# Designing a minibinder against the addiction module toxin RelE from Nitrospirota

Target sequence: MMWVVQYDERLEEWLETIPADIKAKVLRIVDMLIMFGPHHVREPYVKHVEGQRKLFEIRAKGKDGIARVFYCTISGQRIVLLHGFMKKTVETPKREIDIAIKRMQEVTHG

Starting binder sequence: DEEKEEELEKKKEELSTLIKMLKFLIDQLSDALAEYIRYAKAGDEESEKKMKETADEIDNILEDIKFIMKEIAGAIIEIIELQ

In silico complex, binder last:
């Protein structure tokens, strides 16, 4: 059974600001998640966020950078893309994780 | 032996999924190559920018194909060893 992906206008707008090859890579990884399910899409494309059971991070490496896109899995085989940013450091900033957690709570309670 | 048979079946399913992923990536490559050729024929400045962007995309898809092919080879080796 195929998974369904959801995201909002904020993520769409952000995707238009990043390099084209990286945007294409994000969309390609999302297509793999849809077609094969989260169980089959793993490192280097996706990493689980430590301490958050349903929160994952797409890692889309391109020529000149890496985009990171947080998503969560929710009931009914649904994937919600929550928040994206361009990697500037080796570590994922706590601020970006906190934004993703807040948005995950909104979709799981709302 | 039952445990070995379960592991073998799990690995065969993994291989099947990897092959489907490879087919998906080959389709992506085919689309990107067609797009590249279309921009190369147009010849204007906007098309030249799109052509370079598509070339970067093609390189990225080729890296993904290389990775998935390595995973396929690994899965095949494991299946042979379980038999």
């Amino acid at each position: 059974m195929m998974w369904v992906v959801q995201y909002d206008e904020r993520l769409e707008e952000w995707l238009e600001t990043i390099p084209a090859d990286i945007k294409a890579k994000v969309l390609r990884i999302v297509d793999m998640l849809i077609m094969f399910g989260p169980h089959h899409v793993r490192e280097p494309y996706v990493k689980h966020v430590e301490g958050q059971r349903k929160l994952f991070e797409i890692r889309a490496k391109g020529k000149d950078g890496i985009a990171r896109v947080f998503y969560c899995t929710i009931s009914g085989q649904r994937i919600v893309l929550l928040h994206g940013f361009m990697k500037k450091t080796v570590e994922t900033p706590k601020r970006e994780i906190d934004i993703a957690i807040k948005r995950m709570q909104e979709v799981t309670h709302g | 032996d039952e445990e070995k048979e379960e592991e073998l079946e799990k690995k065969k399913e993994e291989l099947s999924t990897l092959i489907k992923m490879l087919k998906f990536l080959i389709d992506q490559l085919s689309d990107a190559l067609a797009e590249y050729i279309r921009y190369a024929k147009a010849g204007d400045e906007e098309s030249e920018k799109k052509m370079k962007e598509t070339a970067d995309e093609i390189d990225n898809i080729l890296e993904d194909i290389k990775f998935i092919m390595k995973e396929i080879a690994g899965a095949i080796i494991e299946i042979i060893e379980l038999q």

Nothing here is measured in a lab: every structure and every outcome is a computed prediction.

Design 1. The changes Q28->K/E71->Y are made to the starting binder, our first parent sequence (the best design so far). Binder Q28, in helix 1, rests against target R28, while E71, in helix 2, only grazes target R42. The design ranks worse and is set aside. K28 gains a salt bridge to target D31, Y71 lies against target R42 and hydrogen-bonds to the E43 backbone, and binder E57 pairs with target R28. These added contacts do not explain the decline, though a lysine beside an arginine may carry an electrostatic cost.

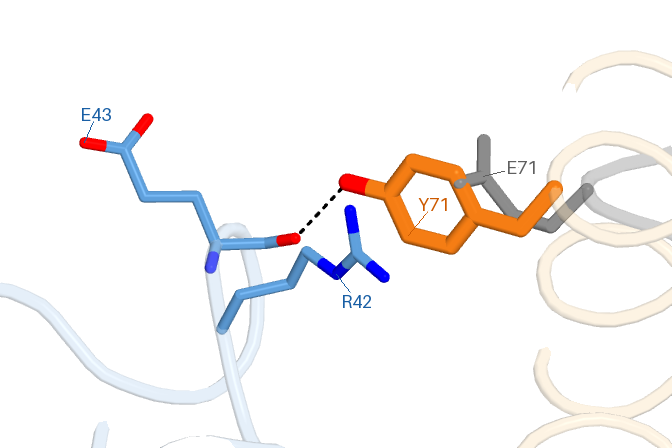
E71->Y beside target R42 and E43, with the old side chain gray, the new one orange and target residues blue. Each close-up shows one of several predicted models, with close polar atoms joined by dashes; the text counts only contacts that most of the models share.

Design 2. In T17->I/N60->D, binder T17 starts out against target F36 and H40, and N60 hydrogen-bonds to target K25, R28 and the K61 backbone. Predicted affinity decreases. D60 forms salt bridges with target K25 and R28 but gives up the backbone bond, and I17 keeps only target H40. Either loss could matter, and a salt bridge does not always repay the cost of stripping water from its charges.

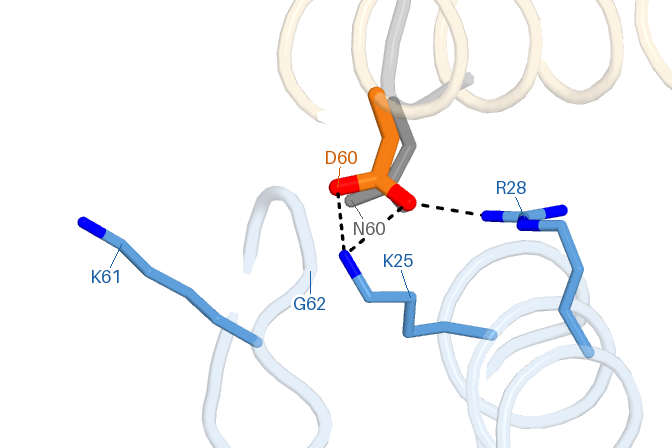
N60->D with target K25, R28, K61 and G62.

Design 3. Next comes L25->I/E57->Q/D64->E/E71->K. Binder L25 and E71 sit at the fringes of target R28 and R42, and E57 touches target A24. Binder D64 forms salt bridges with target K25 and R28, and both touches and hydrogen-bonds to Y45. This design is predicted to bind much more weakly, with no reliable placement on the target. The longer E64 may fit that network poorly, and the other changes make the binder more positive opposite a basic surface.

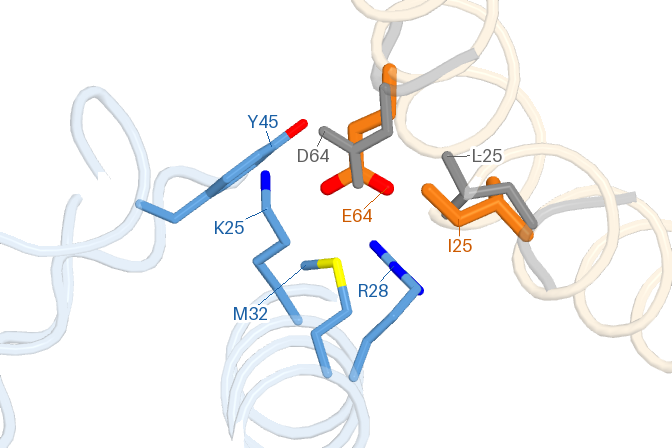
D64->E and L25->I, overlaid on the parent's pose, with target K25, R28, M32 and Y45.

Design 4. The changes are F24->Y/F67->W/I68->V/E71->R. Binder F24 nestles among R28, D31, M32 and M35 on a target helix, and F67 covers the target's loop residues P44 and Y45. Binder I68 and E71 just reach target Y45 and R42. The calculation strongly disfavors the combination and yields no dependable complex. A hydroxyl at 24 or a larger ring at 67 might disturb close packing, but their effects cannot be separated.

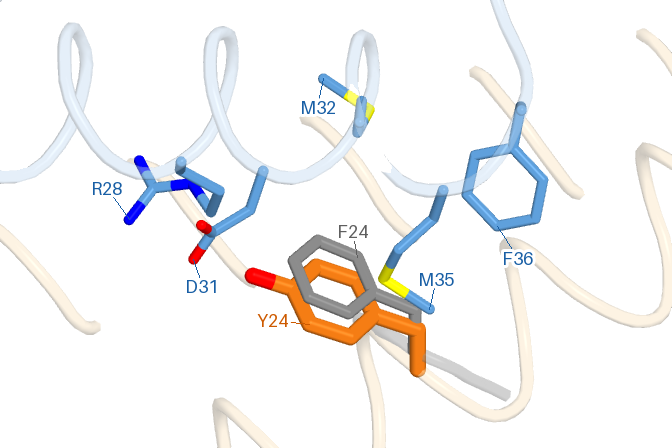
F24->Y, overlaid on the parent's pose, among target R28, D31, M32, M35 and F36.

Design 5. With F24->Q/L25->Y/Q28->Y/D64->W, the three binder residues in helix 1 all border target R28, and D64 bonds to target K25, R28 and Y45. The set is predicted to be very damaging. The binder's position becomes uncertain, plausibly because it loses both the ring that lies on the target's methionines and the acid that meets its positive charges.

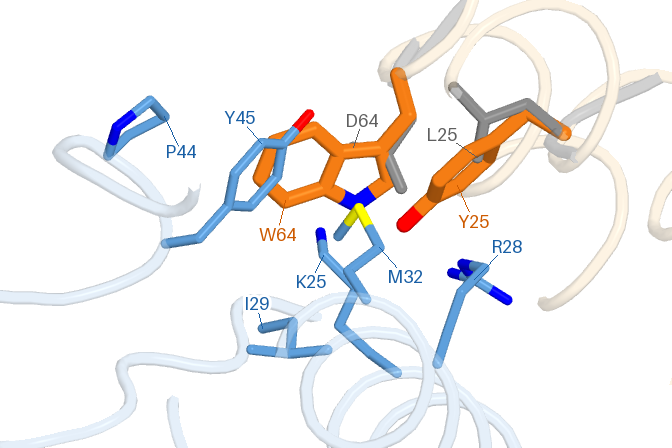
D64->W and L25->Y, overlaid on the parent's pose, near target K25, R28, M32 and Y45.

Design 6. L25->D/E53->W replaces a binder leucine that brushes target R28 and a glutamate that lies against target A20. The design ranks far worse, and no trustworthy arrangement emerges. Aspartate might look like a partner for arginine, but it supports helices poorly and is costly to bury. Tryptophan may also be too bulky at this end of the site.

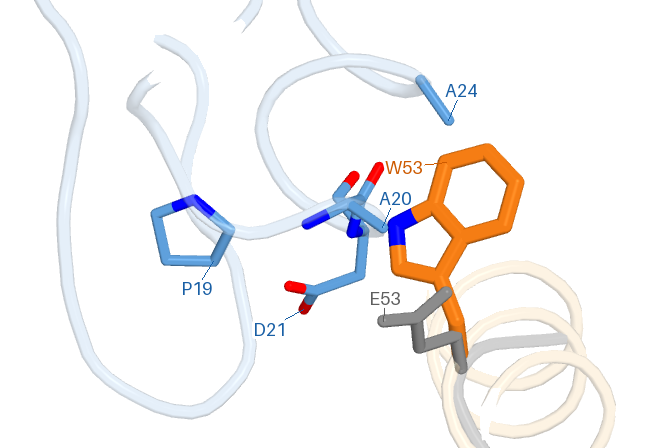
E53->W, overlaid on the parent's pose, beside target P19, A20, D21 and A24.

Design 7. F67->H/E71->P alters binder helix 2, where F67 sits on target P44 and Y45 and E71 skims target R42. Predicted affinity decreases sharply. H67 keeps only P44, and P71 has no lasting contact. Binder D64 gains a backbone-mediated hydrogen bond to target Y45, but binder E53, D56 and E57 lose their packing on target A20, D21 and A24. Such distant losses suggest a shifted helix, perhaps because proline interrupts helical hydrogen bonding.

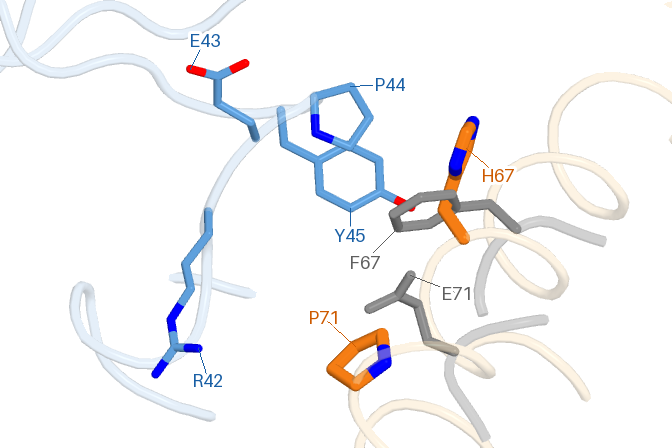
F67->H and E71->P with target R42, E43, P44 and Y45.

Design 8. Consider M21->R/Q28->W/D56->Q/F67->W. Binder M21 leans on target F36 and H40, Q28 on R28, and F67 on P44 and Y45. Binder D56 forms a salt bridge with target K63 but also sits close to the like-charged target D21. The result is predicted to bind far more weakly, and its docking is too uncertain to interpret. Putting a charge on the aromatic patch is one possible cause, and crowding by the tryptophans is another.

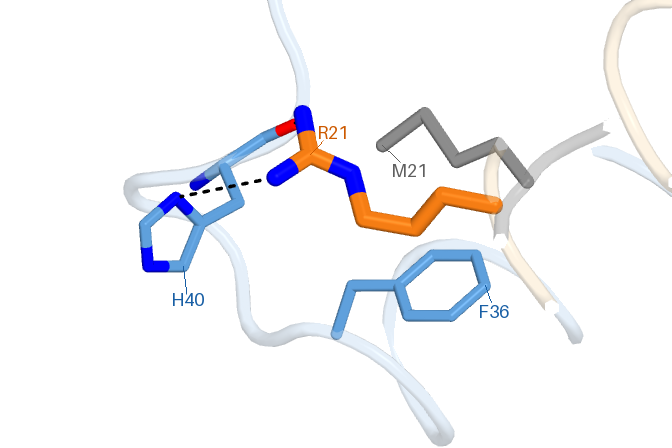
M21->R next to target F36 and H40.

Design 9. In E14->S/D56->K, binder E14 has only a glancing contact with target R42, and D56 lies between target D21 and K63. The pair is strongly disfavored by the calculation. S14 makes no steady contact, while K56 touches target D21 and K63 and forms a salt bridge with the target's D64. Binder E57 also pairs with target R28. Reversing the charge at 56 may simply exchange repulsion from D21 for repulsion from K63, and losing the acid near R42 could add to the cost.

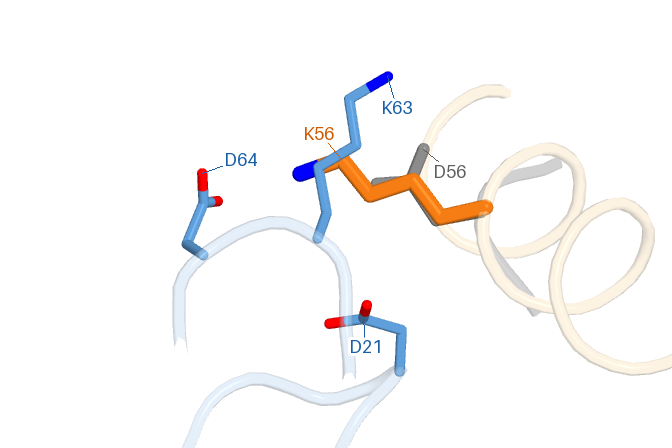
D56->K with target D21, K63 and D64.

Design 10. E14->Q/M21->Y/F24->Y/I68->Y combines two peripheral positions with two central ones. Binder E14 and I68 graze target R42 and Y45, M21 meets target F36 and H40, and F24 meets target R28, D31, M32 and M35. The design ranks much worse, without a credible bound structure. As in design 4, tyrosine at 24 accompanies a large decline, which hints that the site has little room for added bulk or polarity.

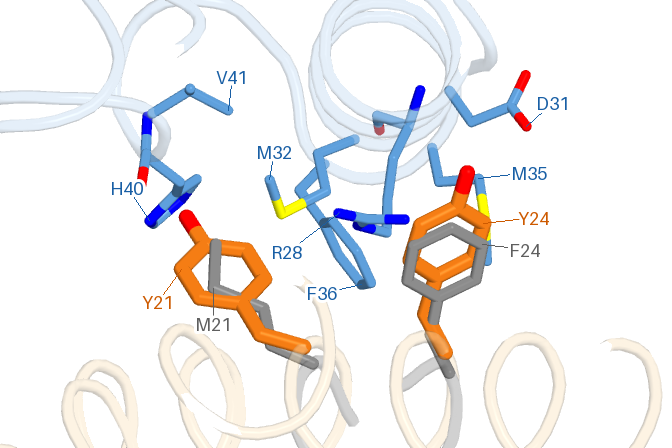
F24->Y and M21->Y, overlaid on the parent's pose, near target M32, M35, F36 and H40.

Design 11. F24->I/I61->P changes binder residues on opposite helices that both touch target R28, with F24 also covering target D31, M32 and M35. The changes are predicted to be severely damaging, and the model cannot settle where the binder sits. Isoleucine lacks the broad face of a ring, but a proline within helix 2 could account for the result by itself.

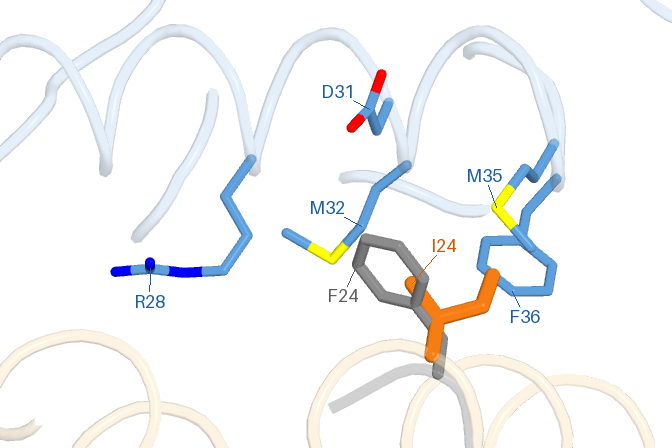
F24->I, overlaid on the parent's pose, among target R28, D31, M32, M35 and F36.

Design 12. The changes are E2->T/T17->V/K20->G/N60->G. Binder E2 is away from the target, T17 touches target F36 and H40, K20 touches F36, and N60 hydrogen-bonds to target K25, R28 and the K61 backbone. This design is predicted to bind more tightly and becomes the parent sequence. T2 stays out of contact, V17 keeps both aromatic partners, and G20 and G60 only brush target F36 and R28. Valine resembles threonine in shape but lacks its hydroxyl, which probably suits this patch, and the glycines may let the surfaces settle together. No single change can be credited, but the hydrogen bonds of N60 appear dispensable in this combination.

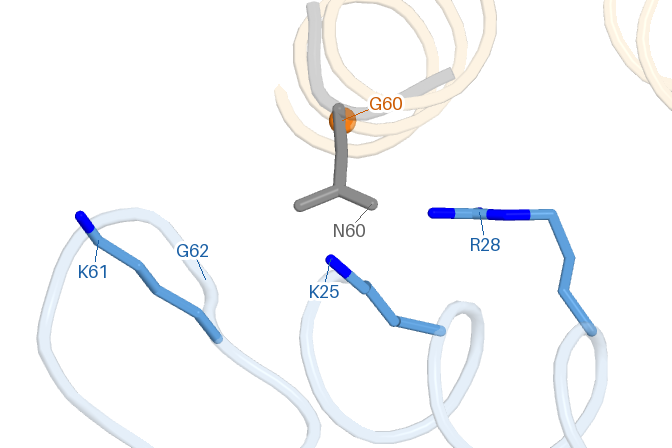
N60->G with target K25, R28, K61 and G62.

Design 13. E3->P/E7->L/S16->T/F67->H changes three binder residues in helix 1 with no steady target contact, plus the ring on target P44 and Y45. Predicted affinity decreases, so the parent sequence stays. H67 retains both partners, and binder L25 gains contact with target M32. The smaller, more polar histidine may cover the loop less well, consistent with design 7, although the other changes could affect the binder's own fold.

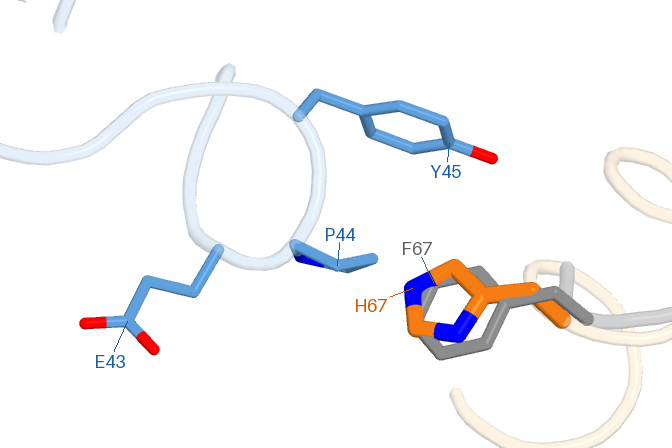
F67->H beside target E43, P44 and Y45.

Design 14. In K4->R/A34->G/A55->G/I77->A, none of the original binder residues, spread over both helices, has a steady target contact. The changes are predicted to be tolerated, ranking about level with the parent sequence, which is retained. The replacements also stay clear of the target, which probably explains the small effect.

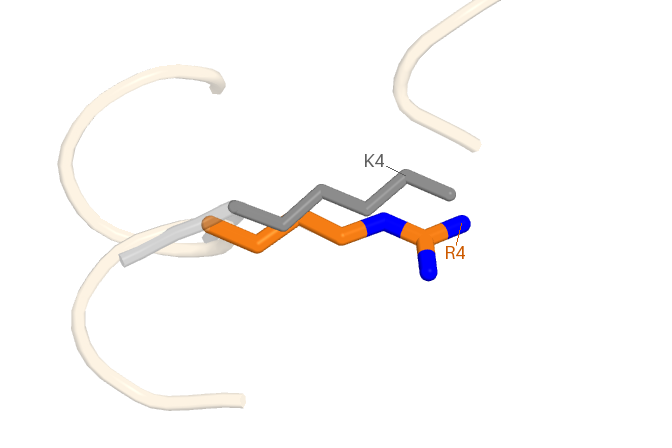
K4->R, with no target residue near enough to draw.

Design 15. For E14->D/M21->F, note that in the current parent sequence E14 forms a salt bridge with target R42, and M21 contacts target M32, F36 and H40. The design is predicted to bind much more weakly. D14 now touches target M35, F21 moves onto target R28 and M32, and binder V17 loses target F36. Helix 1 seems to have slipped, perhaps because a rigid ring cannot adapt to the surface as methionine does.

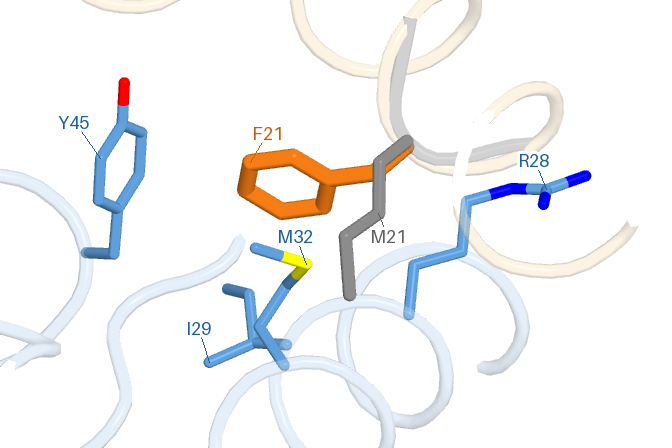
M21->F with target R28, I29, M32 and Y45, the old binder overlaid on the new pose.

Design 16. E13->L/E53->K replaces two binder acids, one just reaching target H40 and the other resting on target A20. The calculation heavily disfavors the pair. The binder adopts a different pose, in which neither new residue keeps a target contact. The original contacts are too modest to explain this, though reduced negative charge may weaken attraction to the basic site.

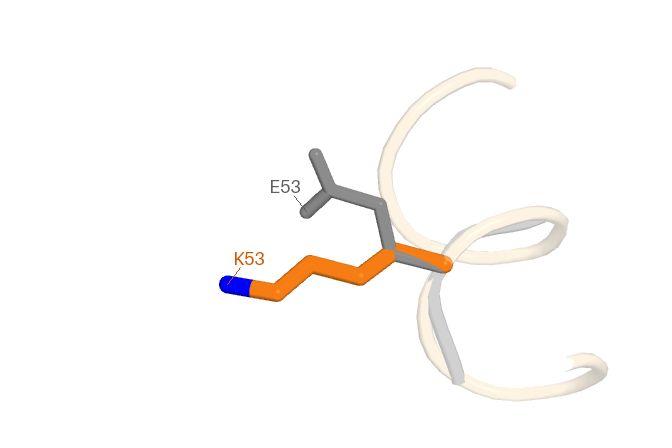
E53->K, with the old binder overlaid on the new pose and no target residue near enough to draw.

Design 17. D56->L/E57->I changes neighbors in binder helix 2. In the parent sequence, D56 lies against target D21, now without the K63 salt bridge, and E57 against target A24. The pair is predicted to be advantageous, giving a new parent sequence. L56 packs against target D21 and K63, and I57 against D21 and A24. Binder L25 gains target M32, while E14 loses its salt bridge to target R42. Removing two acids near D21 probably relieves repulsion, and the nonpolar replacements can cover alanine and the carbon portions of charged side chains.

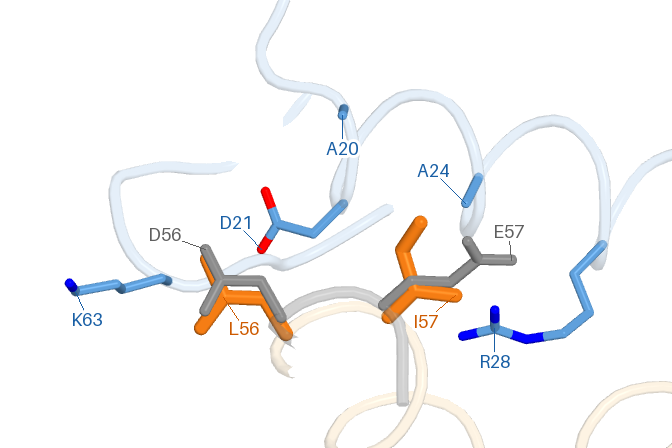
E57->I and D56->L with target A20, D21, A24, R28 and K63.

Design 18. In E13->I/L25->R/E53->D/D64->E, binder E13 skims target H40, L25 lies on R28 and M32, and E53 on A20. Binder D64 holds its network with target K25, R28 and Y45. Predicted affinity decreases greatly. I13 makes no contact and D53 keeps target A20. R25 retains its partners but brings positive charge close to target R28, and binder F24 loses that arginine, although M21 gains target M32. E64 keeps both salt bridges yet loses target Y45. Repulsion at 25 and excess length at 64 are both plausible causes.

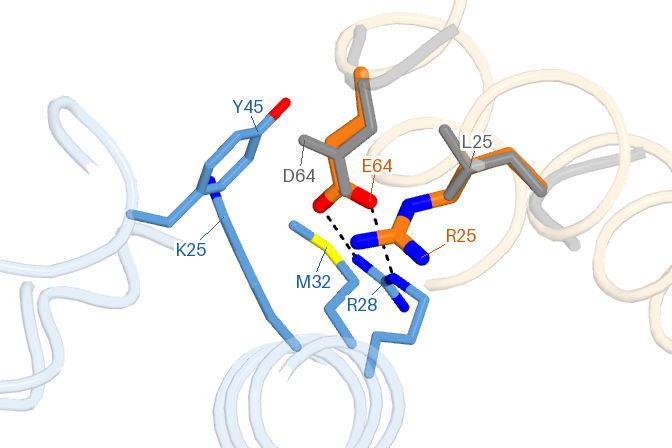
D64->E and L25->R with target K25, R28, M32 and Y45.

Design 19. The changes are E13->D/G20->T/I57->Q/F67->A. Binder E13 and G20 lightly touch target H40 and F36, I57 covers target D21 and A24, and F67 covers P44 and Y45. The design ranks far worse. D13 has no contact, Q57 keeps only A24, and A67 scarcely reaches Y45. T20 meets target F36 while binder V17 loses it. Binder D64 also loses its hydrogen bond to target Y45, and the return of E14's salt bridge does not compensate. Lost nonpolar packing, particularly over the loop, is a likely reason.

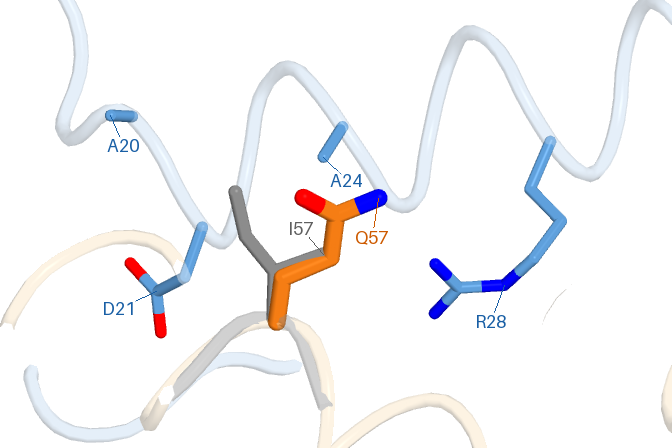
I57->Q with target A20, D21, A24 and R28.

The best design overall is design 17, which carries E2->T/T17->V/K20->G/D56->L/E57->I/N60->G. It ranks far better than the starting binder, and its interface is predicted with confidence.

Final binder sequence: DTEKEEELEKKKEELSVLIGMLKFLIDQLSDALAEYIRYAKAGDEESEKKMKETALIIDGILEDIKFIMKEIAGAIIEIIELQ

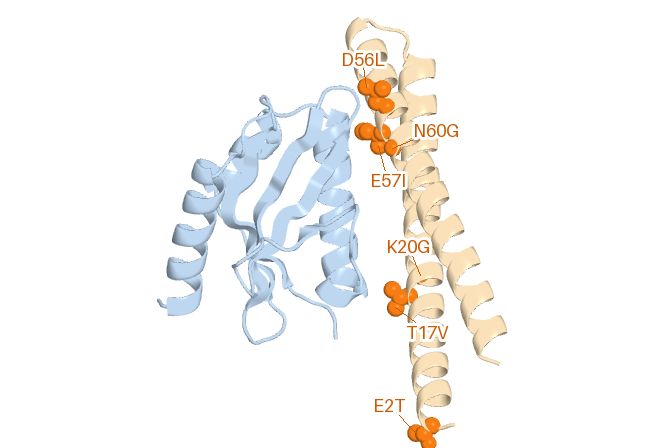
The final complex, with the target pale blue, the binder pale orange and side chains that differ from the start as orange spheres.

Because changes always come in groups, what this target wants at any one position is an inference. On binder helix 1, the predictions favor a nonpolar face: compact V17 and flexible M21 on target F36 and H40, the F24 ring on target R28, D31, M32 and M35, and L25 on target R28 and M32. On helix 2, they favor E53 beside target A20, aliphatic L56 and I57 around target D21, A24 and K63, and I61 against target R28. The key polar residue appears to be binder D64, a short acid that reaches target K25, R28 and Y45 together, with binder F67 covering target P44 and Y45. Glycine at binder positions 20 and 60 is compatible with this fit.

The predictions disfavor designs that put proline in helix 2, replace F24, D64 or F67, or add bulk at binder position 21. They also disfavor those with positive charge at binder positions 25, 28 or 56, near the target's R28 and K63. Extra salt bridges are an unreliable guide here, and the favored designs pair close nonpolar packing with a well-placed acid.